Changing a minibinder against a Thalassotalea DUF2846 protein

The starting design was a largely helical minibinder of 81 residues that found no well-defined position on its target, a DUF2846 domain-containing protein from Thalassotalea.

Starting design: GDDDDGDVILSRLPLFRKRGADALLKGPRFQKRPLARKRRIARKLQAHIREAARIGVDPKVLAIDRRILAAIRANIRRQAQ

Target: MKLTKPLAIALFGFMPFVSFADDNSEQATAQAAELSNQCGVVSIYKRPPENKNIYWVNINTVDGVPVGSGSHTFQLSPGLHKIKVVEQITDSYFTRRRGKMLNYKVFEINVEPNKKYYLGAKYLRKHRSKLTTGEYWEPIIWKTSDRDCEI

Structure prediction before any mutation:
Amino acid sequence: MKLTKPLAIALFGFMPFVSFADDNSEQATAQAAELSNQCGVVSIYKRPPENKNIYWVNINTVDGVPVGSGSHTFQLSPGLHKIKVVEQITDSYFTRRRGKMLNYKVFEINVEPNKKYYLGAKYLRKHRSKLTTGEYWEPIIWKTSDRDCEI
Amino acid sequence: GDDDDGDVILSRLPLFRKRGADALLKGPRFQKRPLARKRRIARKLQAHIREAARIGVDPKVLAIDRRILAAIRANIRRQAQ
Repeated sequence: MKLTKPLAIALFGFMPFVSFADDNSEQATAQAAELSNQCGVVSIYKRPPENKNIYWVNINTVDGVPVGSGSHTFQLSPGLHKIKVVEQITDSYFTRRRGKMLNYKVFEINVEPNKKYYLGAKYLRKHRSKLTTGEYWEPIIWKTSDRDCEI
Repeated sequence: GDDDDGDVILSRLPLFRKRGADALLKGPRFQKRPLARKRRIARKLQAHIREAARIGVDPKVLAIDRRILAAIRANIRRQAQ
């Protein structure tokens, strides 16, 4: 079928097709971003607001691979990452009950280029007795800031 | 942290697993390092792989990390000539 030049681009009713090409370009841009050294930053190294029941965490693994105990800031590729963390809640009543128990949780984060994400442990005081299920806490992002990041 | 290049490499492993060792080797932070610094990176990565293996990390992930280490060591050997 021949199209009249500009408006048979009524097959410009294939605007979704053009948008599809733009989507392909956007996908190619995302692939190029992974190859062009773009990254985001995840950190546990900022004091969380304990007055909002947000406490420190430690990172155990990133994408299934253990990190050292001194590792507190990570540069990650854009996209989805899984971070295994454990709470460091210091509320004295709670710590007496928890003792040395370790309730690890996996936190999924979608990392954007040039963003810095600060992790913390949200203490759910209403659930403080639910130690074995780990319902007393959840990992959260409590702050996001702009941060230039390049591999 | 602010200690040495080994900790920086560990914080970037997810990037290099996904992008391959060439992203590390051709990156400006690695290319400009003196040979002694690159050797320290290799030692830190080797120690990390040993610990990950001891605690039972997925063999497929360990295999990727071992390939990264091998590529770093090959680069060091070429630079030492």

All structures and effects on binding were computed, not measured. Each mutant was built on and compared with the current lead, initially the starting design. Changes always refer to binder residues.

Mutant 1. K18S/R29L removed positive charges from helices 1 and 3, where neither residue had assignable contacts. By the model's reckoning, this was a weaker binder than the current lead. It too lacked a reliable placement, leaving the loss unexplained.

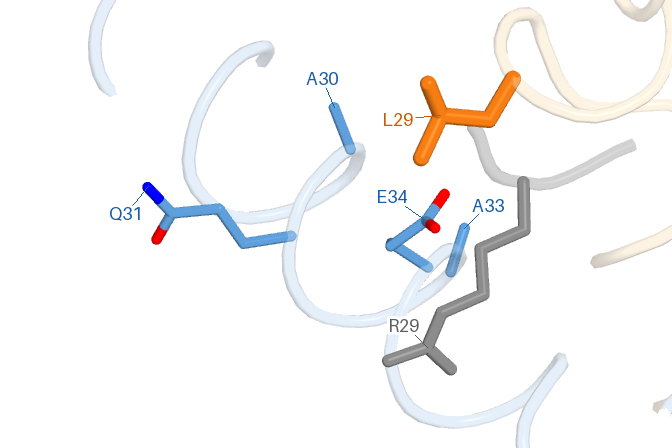
R29L near target A30, Q31, A33 and E34, with the old binder laid onto the new pose, the old side chain gray, the new one orange and target residues blue. Throughout, dashed lines are the polar contacts of just the one model drawn; the text counts only contacts that most of the models share.

Mutant 2. R12L/A52H altered helices 1 and 4, again at residues without known partners. Predicted binding went down. No dependable pose emerged to implicate either change.

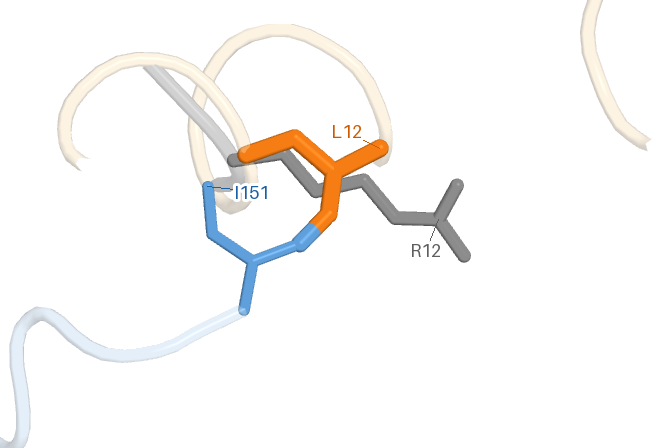
R12L near target I151, with the old binder laid onto the new pose.

Mutant 3. L15M replaced a helix 1 leucine, its contacts undefined, with a more flexible hydrophobic residue. The mutant showed reduced binding in the model. Its placement stayed uncertain and offered no explanation.

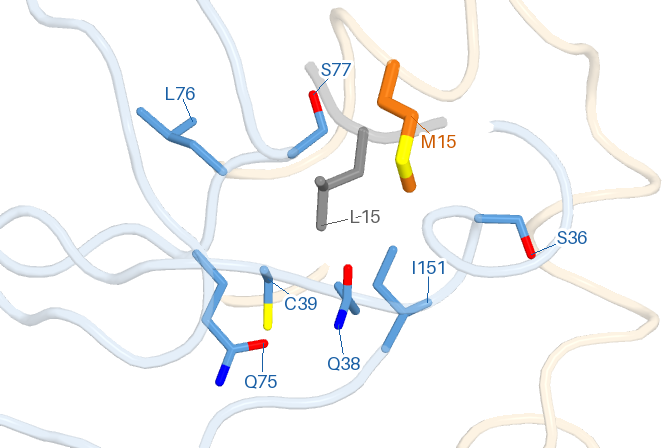
L15M among target C39, Q75, L76 and S77.

Mutant 4. R19L/I55V removed a charge from helix 1 and shortened a side chain in helix 4, neither with established contacts. The pair was predicted to be highly beneficial for binding and was carried forward. The binder now had a defined pose, in which L19 grazed target S36 and I151 and V55 made no lasting contact. Leucine may have suited this partly nonpolar spot better than arginine, but neither change was tested alone.

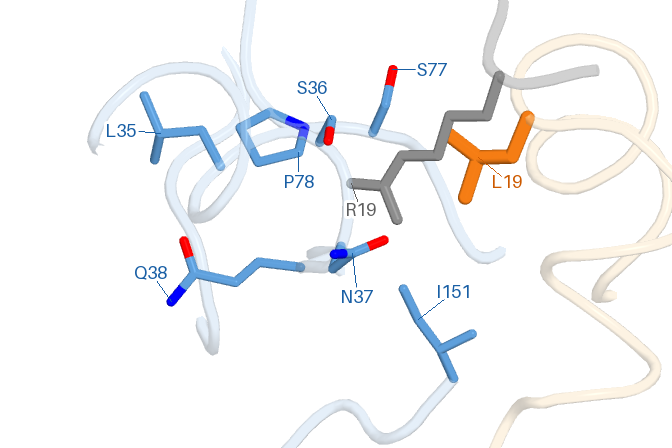
R19L beside target L35, S36, S77 and I151.

Mutant 5. L10K/L19K charged two helix 1 positions: L10 had brushed target S71 and F74, and L19 target S36 and I151. Under these changes, computed affinity dropped sharply. The defined pose vanished, perhaps because one or both lysines were poorly tolerated beside hydrophobic target residues.

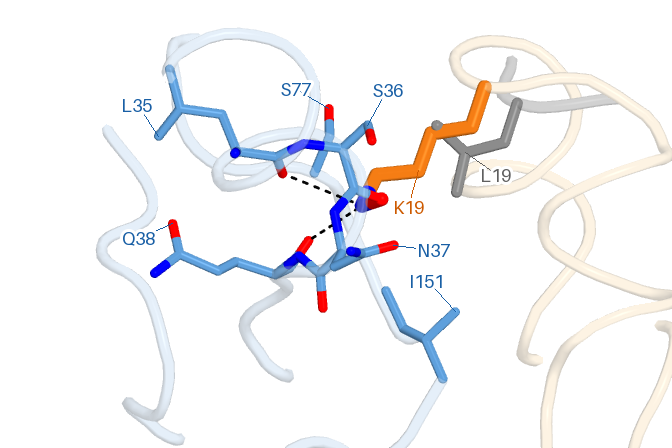
L19K beside target L35, S36 and I151.

Mutant 6. D2Y/G27R enlarged two loop residues, D2 in light contact with target Y45, K116 and R147, and G27 just reaching target I151. With both in the binder, affinity was expected to fall steeply. The mutant could not be placed reliably. Losing an acid near basic target residues, or losing glycine's flexibility, could have been responsible.

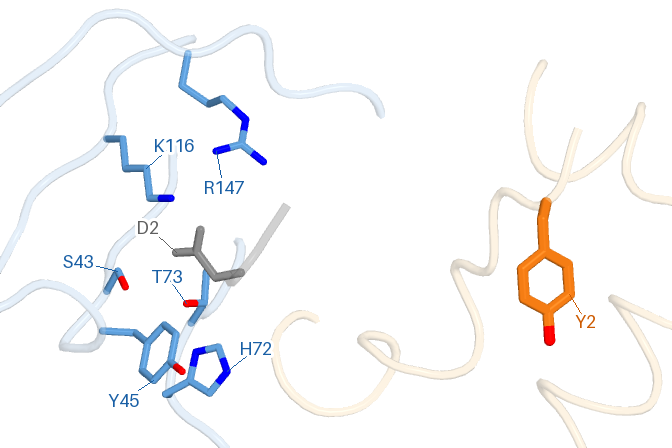
D2Y near target Y45, K116 and R147, with the mutant laid onto the earlier pose.

Mutant 7. L19H/K32H replaced the leucine skimming target S36 and I151 and a helix 3 lysine that formed a salt bridge with target E150. The model rated it a far weaker binder than the current lead. No clear pose remained. Histidine is more polar than leucine and usually uncharged, so it plausibly filled neither role.

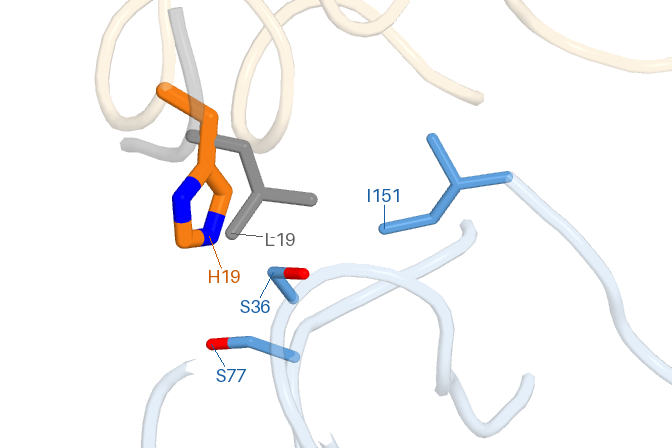
L19H near target S36, S77 and I151.

Mutant 8. P14L changed a helix 1 proline nestled against target V62, F74 and L76. Predicted binding went far down. The placement became uncertain, suggesting that this hydrophobic patch needed proline's compact ring or the backbone shape it imposed.

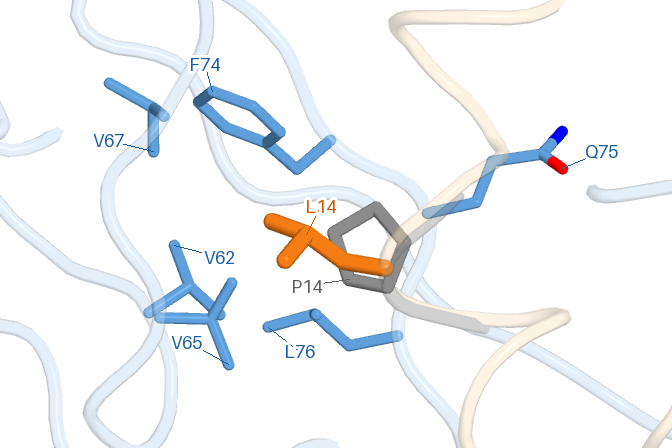
P14L against target V62, F74 and L76, with the mutant laid onto the earlier pose.

Mutant 9. R29N shortened a helix 3 arginine that lay against target E150 and I151 and hydrogen-bonded to the backbone of both. The mutant showed greatly reduced binding in the model. It had no trustworthy pose, possibly because asparagine lacked the reach and positive charge that suited the target's acidic end.

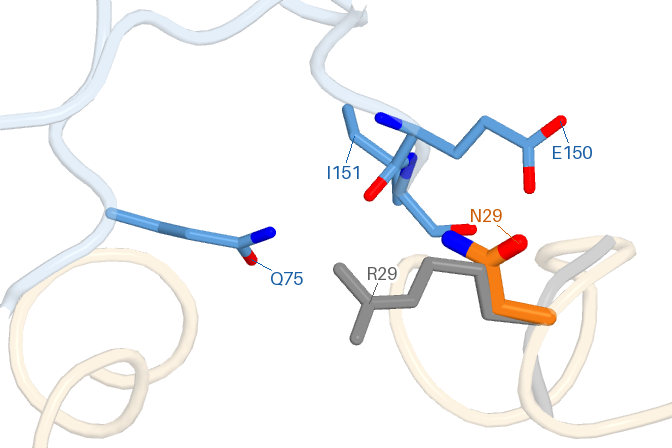
R29N near target Q75, E150 and I151, with the mutant laid onto the earlier pose.

Mutant 10. R12Y replaced a helix 1 arginine that leaned on and hydrogen-bonded to target Q75. It was predicted to be highly detrimental to binding. Y12 touched target Q75, E150 and I151 and bonded to the E150 backbone, but the pose shifted. Binder L15 lost its packing against target C39 and Q75 and its backbone bond to Q75, so the ring's new contacts apparently came at its neighbor's expense.

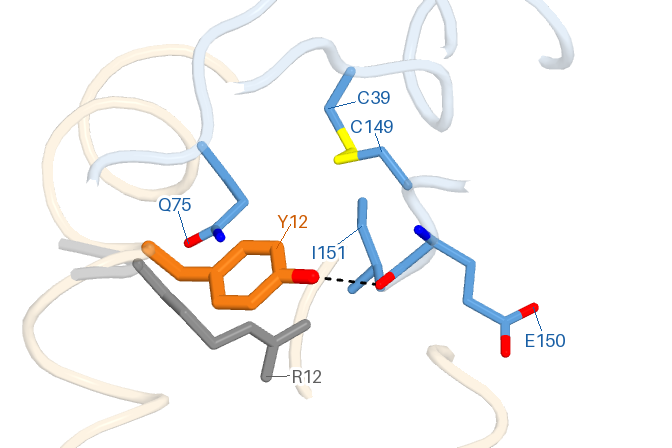
R12Y among target C39, Q75, E150 and I151.

Mutant 11. S11T added a methyl group to a helix 1 serine whose backbone hydrogen-bonded to that of target Q75. Under this change, modelled affinity fell sharply. T11 bonded to the backbones of target T73 and Q75 and pressed on target F74, but in a different pose. Branching so near the paired backbones may have crowded the earlier fit.

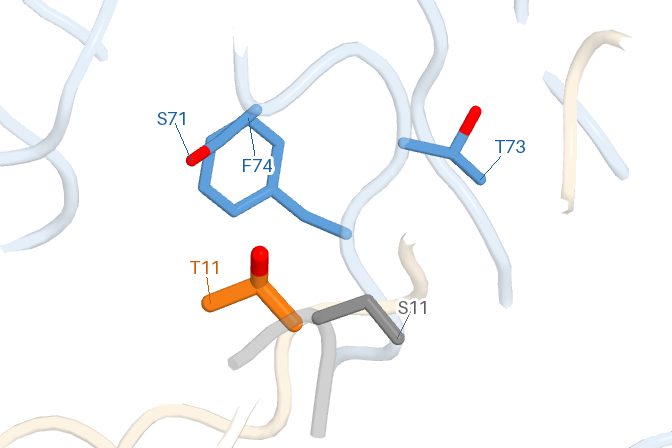
S11T beside target S71, T73 and F74.

Mutant 12. A52N put an amide on helix 4, where alanine had made no persistent target contact. With N52, affinity was expected to rise, and this mutant became the current lead. N52 grazed target V65 and P66, and binder H48 gained packing against target V67. Meanwhile, binder P14 lost contact with target F74, and binder L15 lost its backbone bond to target Q75 and its contact with target L76. Better seating of helix 4 may have outweighed these losses.

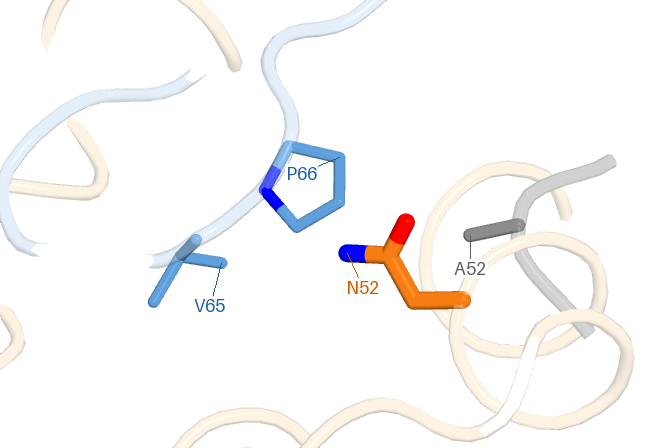
A52N beside target V65 and P66.

Mutant 13. R12N/V57A shortened R12, which hydrogen-bonded to target Q75 and the I151 backbone, and loop residue V57, which rested on target P66. By the model's reckoning, this was a much weaker binder than the current lead. N12 touched Q75 without either bond, and A57 scarcely reached P66. Binder N52 settled against P66, while binder D3 lost its salt bridge to target R147. Lost reach at either changed position could explain the drop.

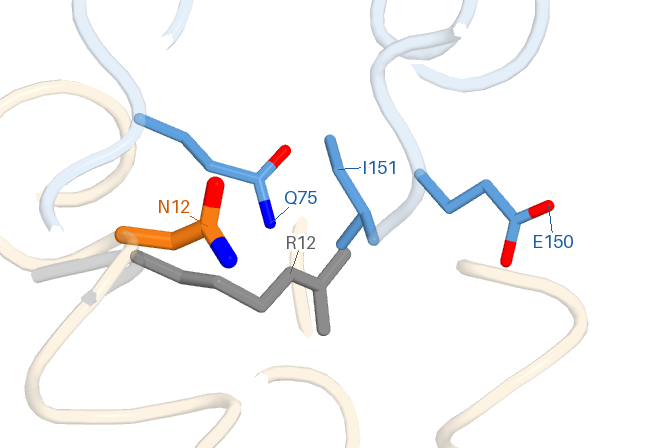
R12N near target Q75, E150 and I151, with the old binder laid onto the new pose.

Mutant 14. D5E/S11I lengthened a loop acid salt-bridged to target R147 and enlarged the serine paired with the backbone of target Q75. Computed binding went down steeply. In a different pose, E5 had no stable partner, while I11 touched target S71 and F74 and made backbone bonds to target T73 and Q75. The resemblance to S11T suggested trouble with branching, though the lost salt bridge may also have mattered.

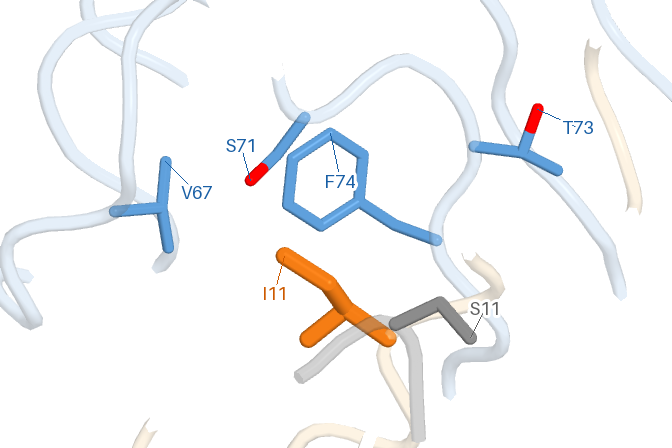
S11I among target V67, S71, T73 and F74.

Mutant 15. D3N/P28I neutralized loop residue D3, salt-bridged to target K116 and R147 and hydrogen-bonded to target Y118, and replaced a helix 3 proline resting on target E150. The mutant showed reduced predicted binding. N3 disengaged, and I28 only brushed target E150 and I151. Binder R12 gained a bond to the E150 backbone and binder L15 reached I151, but these seemingly could not offset the lost charge pairing or proline packing.

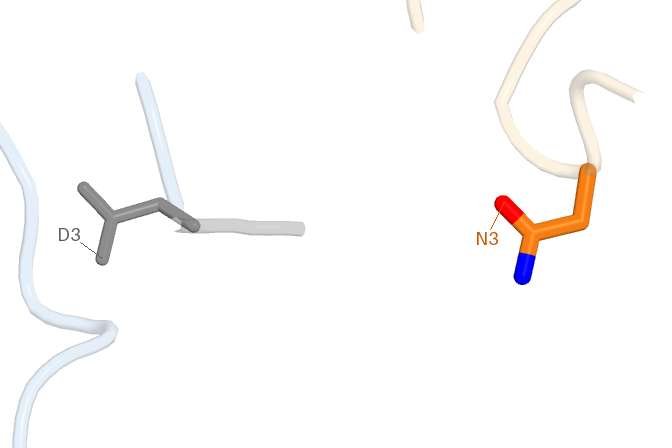
D3N, with the old binder laid onto the new pose and no target residue near enough to draw.

Mutant 16. V8N made a polar residue of a loop valine that had no regular target contact. It was predicted to be highly beneficial for binding and was kept. N8 hydrogen-bonded to target S71, binder L15 regained its backbone bond to target Q75, and binder P28 met target I151, although binder D3 lost its salt bridge to target R147. The new bond probably helped anchor the loop leading into helix 1.

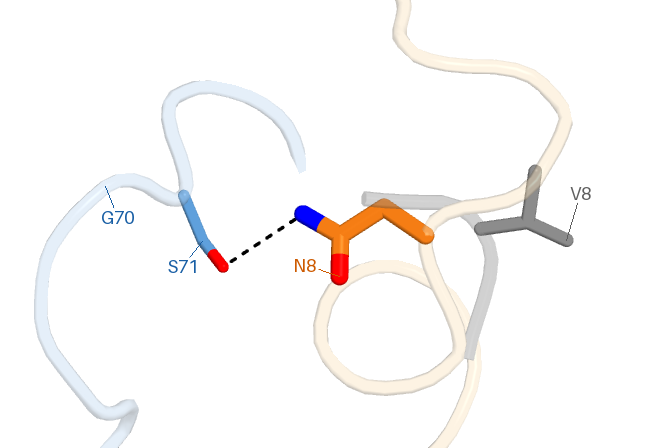
V8N beside target G70 and S71, with the old binder laid onto the new pose.

The best design overall carried V8N/R19L/A52N/I55V. It had a confidently modelled interface and was predicted to bind far better than the start.

Final design: GDDDDGDNILSRLPLFRKLGADALLKGPRFQKRPLARKRRIARKLQAHIRENARVGVDPKVLAIDRRILAAIRANIRRQAQ

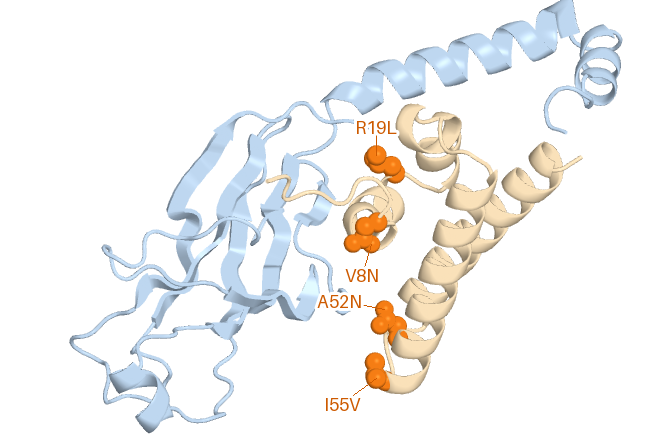
The final complex, with the target pale blue, the binder pale orange and side chains differing from the start as orange spheres.

The predictions favored a binder with helix 1 laid along the target strand from T73 to L76. That meant a small, unbranched serine at binder position 11, a long hydrogen-bonding arginine at 12, a compact proline at 14 on the hydrophobic patch, and leucine at 15 against target C39, Q75 and S77. Leucine also appeared preferable at 19, finally resting on target L35, although that position was never changed alone.

Around this core, the predictions favored asparagine at binder position 8 to reach target S71, an acidic N-terminal loop facing target K116 and R147, and binder P28 and R29 against the target's C-terminal end. Binder H48, N52, V57 and V61 covered the target loop from V65 to V67. The predictions disfavored branching at 11, tyrosine at 12, leucine at 14 and asparagine at 29. Less certainly, since these changes came in pairs, they also disfavored lysine at 10, charged or polar residues at 19, and loss of the acid at 3.